# Editing an antibody Fv against a PilZ domain-containing protein

The target was a PilZ domain-containing protein from Geobacteraceae.

Target sequence: MHGKKRSDQRFTLLSKGRMDINGAHYNCLVDNISTIGALIEVTASEQKHISVGETGILNTVLLSPVKFLCKVVRINLNQVGLQFVGN

Starting Fv, with each chain numbered sequentially: VH: DVQLKQSGPGLVQPSQSLSITCTVSGFSLTDDDIHWVRQSPGKGLEWLGVIYSSGNIKYNAAFISRLTISKDNSKSQVFFKMNSLQANDTGIYYCGRYDPKNDDMYWGQGTSVTVSS VL: DIQMTQTTSSLSASLGDRVTISCRASQDIYIFLNWYQQKPDGTVKLLIYYANKLASGVPSRFSGSGSGTDYSLTISNLEQEDIATYFCQQFLKNPYTFGGGTKLEIK

This is the structural model for those sequences.
């Protein structure tokens, strides 16, 4: 199958993160990340409080602690798709 | 062609309820979010709440005790009901469509509401 | 709640001028800020989203800047149709509060 474009390649990360939406903090697993977005996992109970269209901040550690300003663009079970919206 | 058409009475007596229907076309309520905002002479623009494409609802806490937002996706209608109106609730009430895919926002024409005895 | 402050409530300028309208948040809102134009007839239009991105169909003479707590909207080459009231809105945290507005008049 011909998959992703090279500039949009996803990296499997499987690292701890925190997603901040609307003043609430959600511990999450960052499944993968690219230059334009990330896929995270949250608990089912937390997923109920997250909606497509909400904005937030993904905090995680790559080489150092980083913040990603993002918008929720997809929700499927415990997986939340994020689009990066800043620089 | 995106349109949001608002219906509802313009004059409301104190302590009564306001009901506004926002009828949409050119997009699906299963894809886009509907926000509610009012504008009053004393308080300017105030965000009241949102119903997301999923059906999840968020309210401004100042209105949550007397405001109900709901929708019927198949009829392309969003319903706004606010109870116990007082004089300081006089203003223009807007529904607005937010398209999260394209970051596009489009407002209805507004419903002018006067609360008087 | 995040308070949004537009200290200039009214501004008067000439056609062709460059004007800047300021907005301050009571806490860091990063870039989660919209600018709206409200025409005298009451119609409201999104101008700028994420602090500096131009909304569809908006003339390029409009631009936004800022981050953190301080934001501005700039209108270059002011035109007659720009007579309006301009509002900022944060959308980081519910309730998504607005500034008090800046009414622009053209001499």
């Amino acid at each position: 199958m011909h998959g992703k474009k090279r500039s949009d390649q996803r990296f499997t990360l499987l690292s701890k993160g925190r997603m901040d939406i609307n003043g609430a903090h959600y511990n999450c697993l960052v499944d993968n990340i690219s230059t334009i977005g990330a896929l995270i996992e949250v608990t089912a109970s937390e997923q109920k409080h997250i909606s497509v269209g909400e904005t937030g901040i993904l905090n995680t550690v790559l080489l150092s602690p980083v913040k990603f300003l993002c918008k929720v663009v997809r929700i499927n079970l415990n997986q939340v798709g994020l689009q990066f919206v800043g620089n | 062609d995106v349109q949001l058409k608002q219906s509802g009475p313009g004059l409301v007596q104190p302590s009564q309820s306001l009901s506004i229907t926002c009828t949409v076309s050119g997009f699906s309520l299963t894809d886009d979010d509907i926000h509610w905002v009012r504008q009053s002479p004393g308080k300017g623009l105030e965000w009241l709440g949102v119903i997301y494409s999923s059906g999840n609802i968020k309210y401004n806490a100042a209105f949550i005790s007397r405001l109900t937002i709901s929708k019927d996706n198949s009829k392309s209608q969003v319903f706004f009901k606010m109870n116990s109106l007082q004089a300081n609730d006089t203003g223009i009430y807007y529904c607005g469509r937010y398209d999260p895919k394209n970051d596009d926002m489009y407002w209805g024409q507004g419903t002018s509401v006067t609360v008087s005895s | 709640d995040i308070q949004m402050t537009q200290t200039t409530s009214s501004l008067s300028a000439s056609l062709g001028d460059r004007v800047t309208i300021s907005c301050r948040a009571s806490q860091d809102i990063y870039i989660f800020l919209n600018w709206y134009q409200q025409k005298p007839d009451g119609t409201v239009k999104l101008l700028i989203y994420y602090a500096n991105k131009l909304a569809s169909g908006v003339p390029s003479r409009f631009s936004g800047s800022g981050s953190g707590t301080d934001y501005s909207l700039t209108i270059s080459n002011l035109e007659q149709e720009d007579i309006a009231t301009y509002f900022c809105q944060q959308f980081l945290k519910n309730p998504y509060t607005f500034g008090g507005g800046t009414k622009l008049e053209i001499k």

All structures and binding outcomes below were computed, not measured.

## 1. Heavy D32N

Under heavy D32N, predicted affinity fell sharply. Heavy Asp32, in CDR-H1, had no stable contact with the target, yet replacing it with neutral asparagine left a complex that could not be modelled reliably. The contacts did not explain the loss. The starting design remained the incumbent.

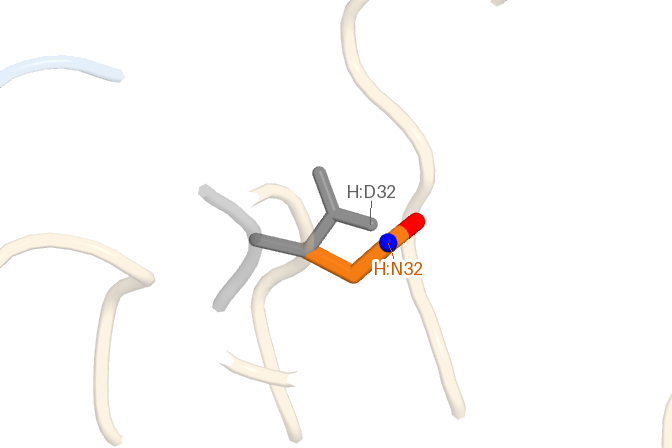
Heavy D32N overlaid on the earlier pose, with the old side chain gray and the new one orange; target residues, blue in other close-ups, are too distant to appear. Throughout, dashed lines are the polar contacts of just the one model drawn; the text goes by what most predictions agree on, which may be fewer bonds.

## 2. Heavy Y98F/D103S and light Y50R

With heavy Y98F/D103S and light Y50R in place, predicted engagement was far worse than the incumbent's. In CDR-H3, heavy Tyr98 had grazed target Gly53 and Lys71, and heavy Asp103 had formed a salt bridge with that lysine. Light Tyr50, in CDR-L2, had rested against target Val85. The variant had no dependable pose and was dropped. Serine cannot supply the bridge's negative charge, but no single edit could be blamed.

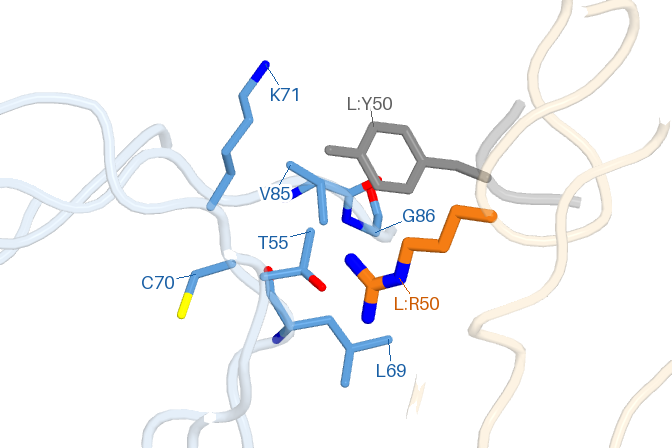
Light Y50R overlaid on the earlier pose, near target Thr55, Leu69, Lys71 and Val85.

## 3. Light L92W

Light L92W moved predicted binding in neither direction. Light Leu92, in CDR-L3, had only brushed target Asn22, Thr55 and Ile57, whereas tryptophan lay against target Gly56 and Ile57. This stretch of strand apparently had room for a large ring without rewarding it, and the edit was not kept.

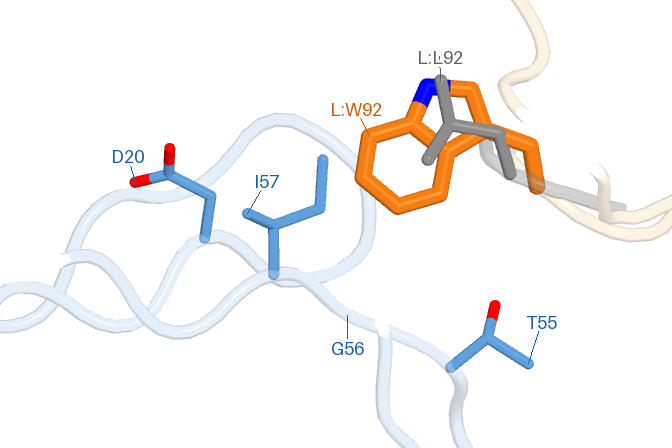
Light L92W with target Asp20, Thr55, Gly56 and Ile57.

## 4. Light Y50L

The light Y50L variant was predicted to be a severely impaired binder. The contact between light Tyr50 and target Val85 gave way to an uncertain pose. Leucine is also hydrophobic, so the result suggested a need for tyrosine's flat ring or its hydroxyl. Tyrosine was retained.

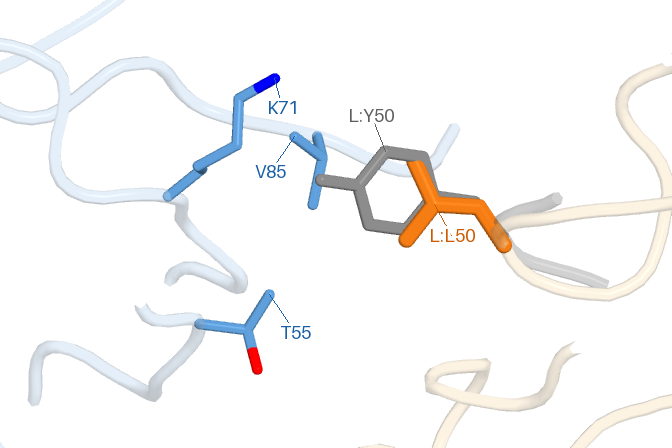
Light Y50L with target Thr55, Lys71 and Val85.

## 5. Light K93L

Light K93L was affinity-neutral in the prediction. Light Lys93, in CDR-L3, had skimmed the target loop at Asn22 and Gly23, and leucine settled against target Asn22. A nonpolar side chain probably gained little from this polar neighbour. The incumbent stood.

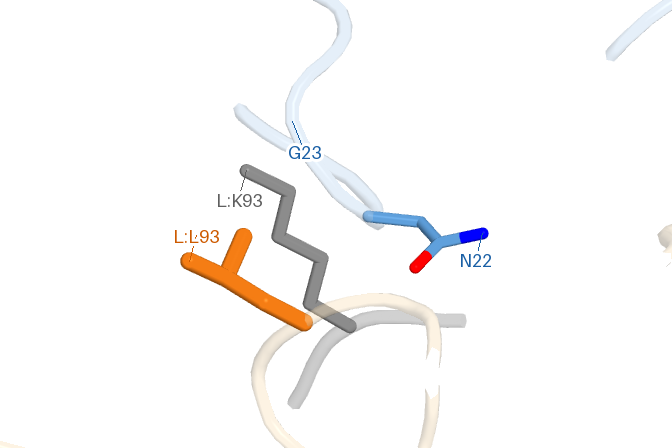
Light K93L with target Asn22 and Gly23.

## 6. Heavy Y52R

Once heavy Y52R was made, the predicted interaction was strengthened. Heavy Tyr52, in CDR-H2, had lain against target Ser51 and Glu54, while arginine kept only the serine contact. Elsewhere, heavy Tyr98 closed onto target Gly53. Arginine formed no salt bridge with target Glu54, so the gain may have come from this closer seating of CDR-H3 or from longer-range attraction. The variant became the incumbent.

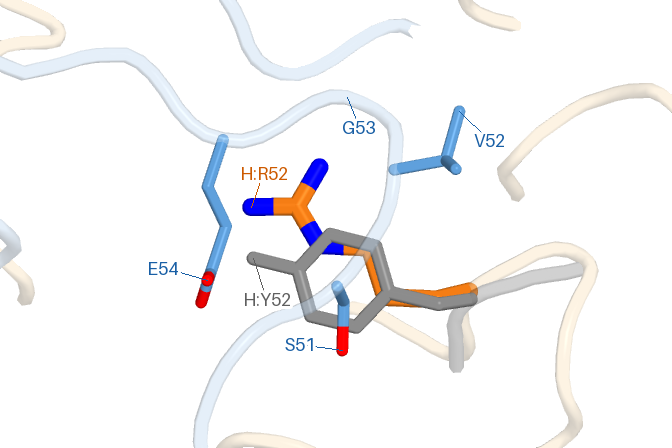
Heavy Y52R with target Ser51, Val52, Gly53 and Glu54.

## 7. Light F32W

Under light F32W, computed affinity dropped steeply. Light Phe32, in CDR-L1, had nestled among target Thr55, Leu69 and Val85, a largely nonpolar patch well suited to a phenyl ring. With tryptophan, the Fv could not be placed with confidence, perhaps because the bulkier ring did not fit. The edit was discarded.

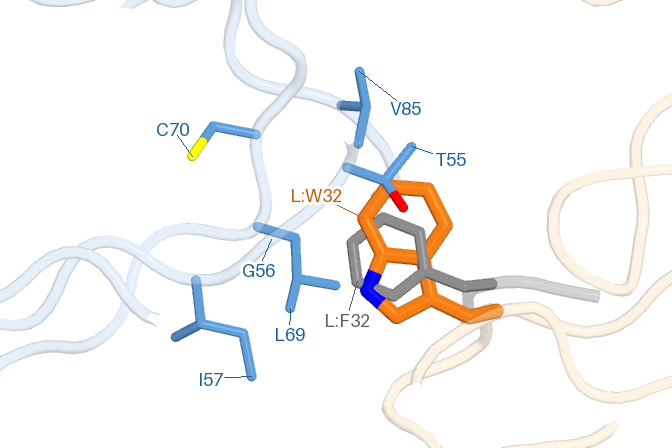
Light F32W with target Thr55, Ile57, Leu69 and Val85.

## 8. Heavy R52M and light F32Y/N94T

With heavy R52M and light F32Y/N94T, the target was predicted to be engaged much less well than by the incumbent. Heavy Arg52 had contacted target Ser51, light Phe32 had covered the patch around target Leu69, and light Asn94 had made a backbone hydrogen bond to target Asn22. No reliable pose emerged, and the set was dropped. Tyrosine's added hydroxyl may have crowded light position 32, consistent with step 7, but its effect was not isolated.

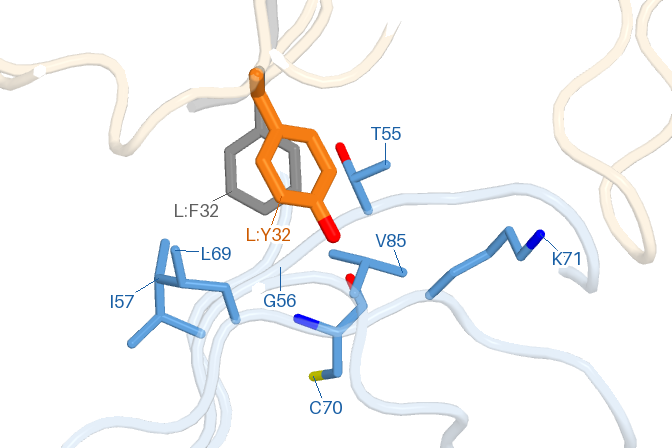
Light F32Y overlaid on the earlier pose, near target Thr55, Leu69 and Val85.

## 9. Heavy K101D

Heavy K101D sent predicted binding steeply downward. Heavy Lys101, in CDR-H3, had made only glancing contact with target Lys71. An acid might have paired with that lysine, but the aspartate made no lasting target contact. So small a contact change did not account for the loss, which may have reflected altered loop shape or charge. The incumbent was unchanged.

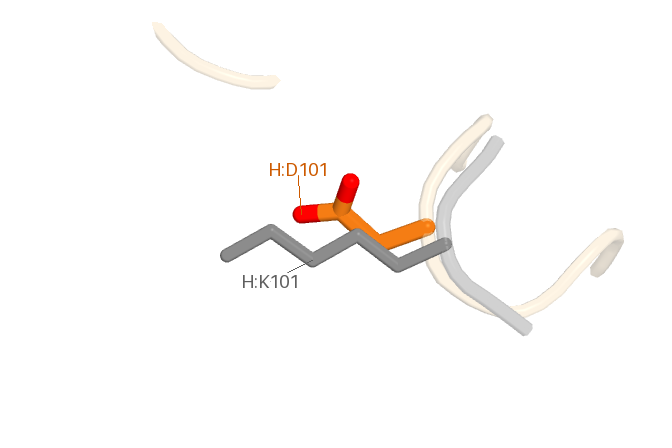
Heavy K101D, with no target residue close enough to be drawn.

## 10. Light Y30F/F32W/Y96F

The light Y30F/F32W/Y96F variant was modelled as a far poorer binder. Light Tyr30 had leaned on target Ile57 and Leu69, light Phe32 had sat beside that same leucine, and light Tyr96 had brushed target Asn22. The new pose was unreliable. Because F32W alone had been similarly damaging, this step revealed little about the two lost hydroxyls. None of the edits was kept.

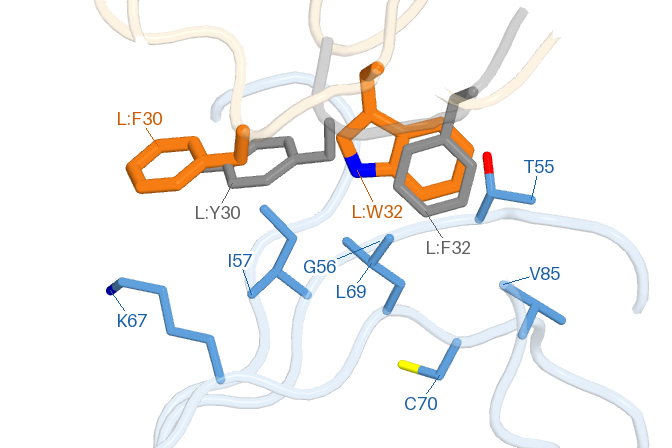
Light Y30F/F32W with target Thr55, Ile57, Lys67, Leu69 and Val85.

## 11. Heavy K58Y and light Y49D/Y50R

Heavy K58Y with light Y49D/Y50R was predicted to be strongly affinity-reducing. In the incumbent, heavy Lys58 lightly touched target His49 and Glu54, the framework residue light Tyr49 had no persistent target contact, and light Tyr50 met target Val85. The variant's placement was uncertain, and it was set aside. Every replacement of light Tyr50 had accompanied a large loss, although the other edits could have contributed here.

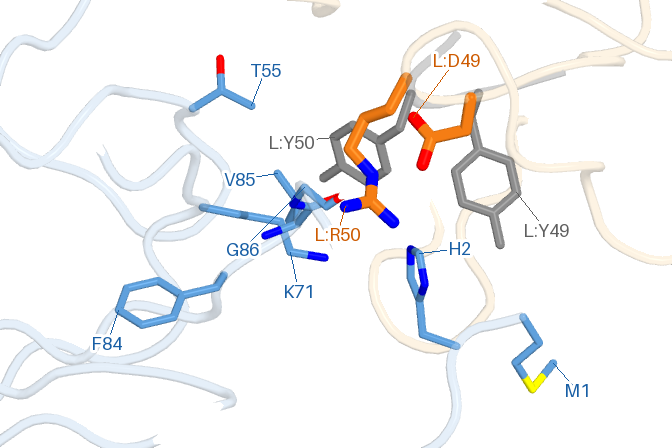
Light Y49D/Y50R overlaid on the earlier pose, near target Thr55, Lys71, Phe84 and Val85.

## 12. Heavy N102V/D103H and light K53L

Once heavy N102V/D103H and light K53L were made, the computed interaction was badly undermined. Heavy Asn102 and light Lys53 had not engaged the target consistently, whereas heavy Asp103 had paired with target Lys71. No trustworthy pose was obtained. As in step 2, loss of the acid was a plausible but unisolated cause. The incumbent stayed.

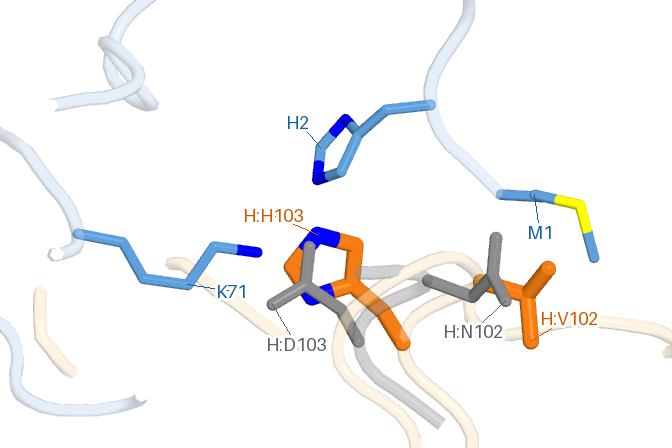
Heavy N102V/D103H overlaid on the earlier pose, near target Met1, His2 and Lys71.

## 13. Heavy D33M/S54D and light Y30D

Under heavy D33M/S54D and light Y30D, predicted affinity declined greatly. Heavy Asp33 had grazed target Val52 and Gly53, and methionine pressed against the glycine. Heavy Asp54 turned serine's faint contact with target Ser51 into a hydrogen bond. Light Asp30 kept tyrosine's contacts with target Ile57 and Leu69 and added a salt bridge to target Lys67.

Elsewhere, heavy Arg52 paired with target Glu54, light Phe32 reached target Gly56, and light Ile31 shifted from target Val85 to Gly86. Heavy Asn56 lost its hydrogen bond to target Ser51, and heavy Tyr98 drew away from target Gly53. The new polar contacts may not have repaid these losses or the removal of an aromatic ring. The set was not adopted.

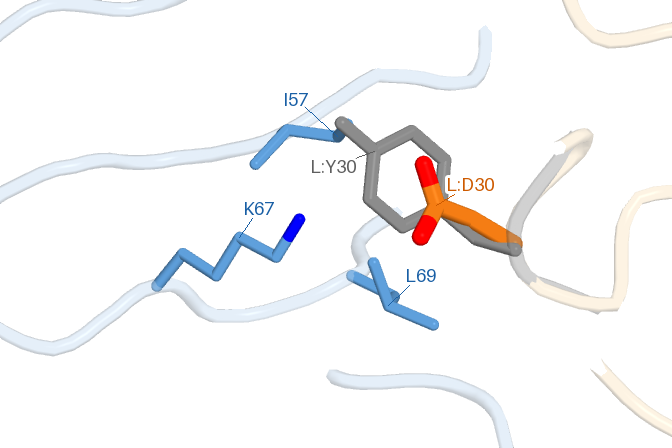
Light Y30D with target Ile57, Lys67 and Leu69.

## 14. Light I31E

With light I31E in place, modelled engagement was far weaker than the incumbent's. Light Ile31, in CDR-L1, had lain against target Leu69 and Val85, and the glutamate variant found no convincing pose. Burying a charge against these nonpolar side chains was probably costly. Isoleucine was retained.

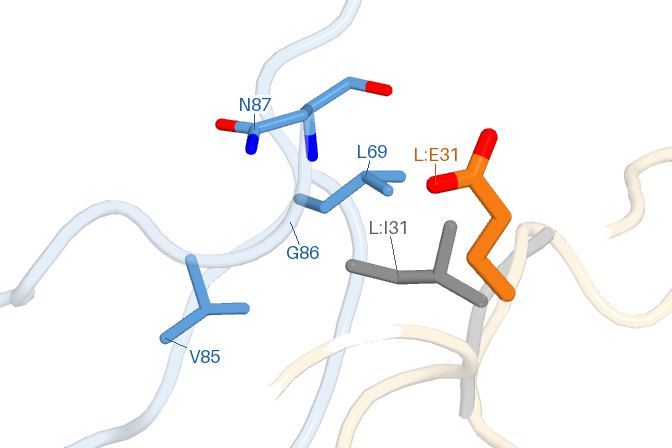
Light I31E with target Leu69, Val85, Gly86 and Asn87.

## 15. Heavy D32N/D33N/R52Y

Heavy D32N/D33N/R52Y moved predicted binding upward, and the variant became the incumbent. Heavy Asn32, like the aspartate before it, stayed clear of the target. Heavy Asn33 replaced a marginal contact with a hydrogen bond to the backbone of target Val52. The restored heavy Tyr52 again met target Ser51 and Glu54. Heavy Asn56 and Lys58 gained hydrogen bonds to the backbone of target Lys48 and His49, respectively, and heavy Pro100 reached target Val52. Light Lys93 lost contact with target Asn22.

This variant differed from that of step 1 only by heavy D33N, which therefore accounted for the recovery in that background. Unlike aspartate, asparagine can donate a hydrogen bond, and it would not repel the nearby target Glu54.

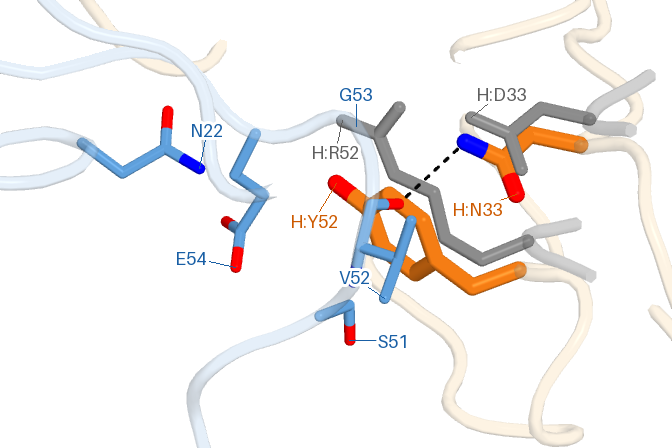
Heavy D33N/R52Y with target Ser51, Val52, Gly53 and Glu54.

## Final design and what the target favored

The best design overall came from step 15. It differed from the start only by heavy D32N/D33N, had a confidently modelled interface and was predicted to bind far better.

Final Fv: VH: DVQLKQSGPGLVQPSQSLSITCTVSGFSLTDNNIHWVRQSPGKGLEWLGVIYSSGNIKYNAAFISRLTISKDNSKSQVFFKMNSLQANDTGIYYCGRYDPKNDDMYWGQGTSVTVSS VL: DIQMTQTTSSLSASLGDRVTISCRASQDIYIFLNWYQQKPDGTVKLLIYYANKLASGVPSRFSGSGSGTDYSLTISNLEQEDIATYFCQQFLKNPYTFGGGTKLEIK

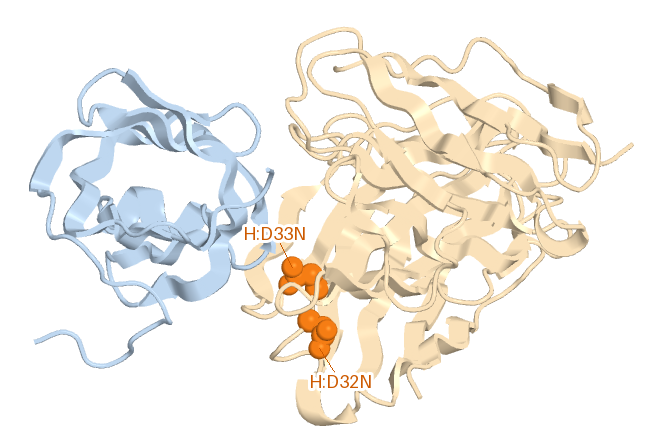
The final complex, with the target pale blue, the binder pale orange and side chains that differ from the start as orange spheres.

On the light chain, the predictions favored nonpolar and aromatic cover for target Thr55, Ile57, Leu69 and Val85, supplied by light Tyr30, Ile31, Phe32 and Tyr50. Backbone hydrogen bonds from light Phe91 to target Thr55 and from light Asn94 to target Asn22 flanked this patch, and light Tyr96 also bonded to that asparagine.

On the heavy chain, they favored polar partners for the target segment from Lys48 to Glu54. These were a neutral amide at heavy position 33 for the target Val52 backbone, heavy Asn56 for target Ser51 and heavy Lys58 for target Glu54. Heavy position 52 accepted tyrosine or arginine. Heavy Tyr98 and Pro100 sat against target Gly53, while the acidic heavy Asp103 paired with target Lys71.

The predictions argued against a charge at light position 31, a larger ring at light 32, loss of light Tyr50, an acid at heavy 101, and heavy D32N without D33N. Removing heavy Asp103 also looked unfavorable, though it was never tested alone. Extra nonpolar contact at light positions 92 and 93 brought no predicted benefit, and new salt bridges did not guarantee one.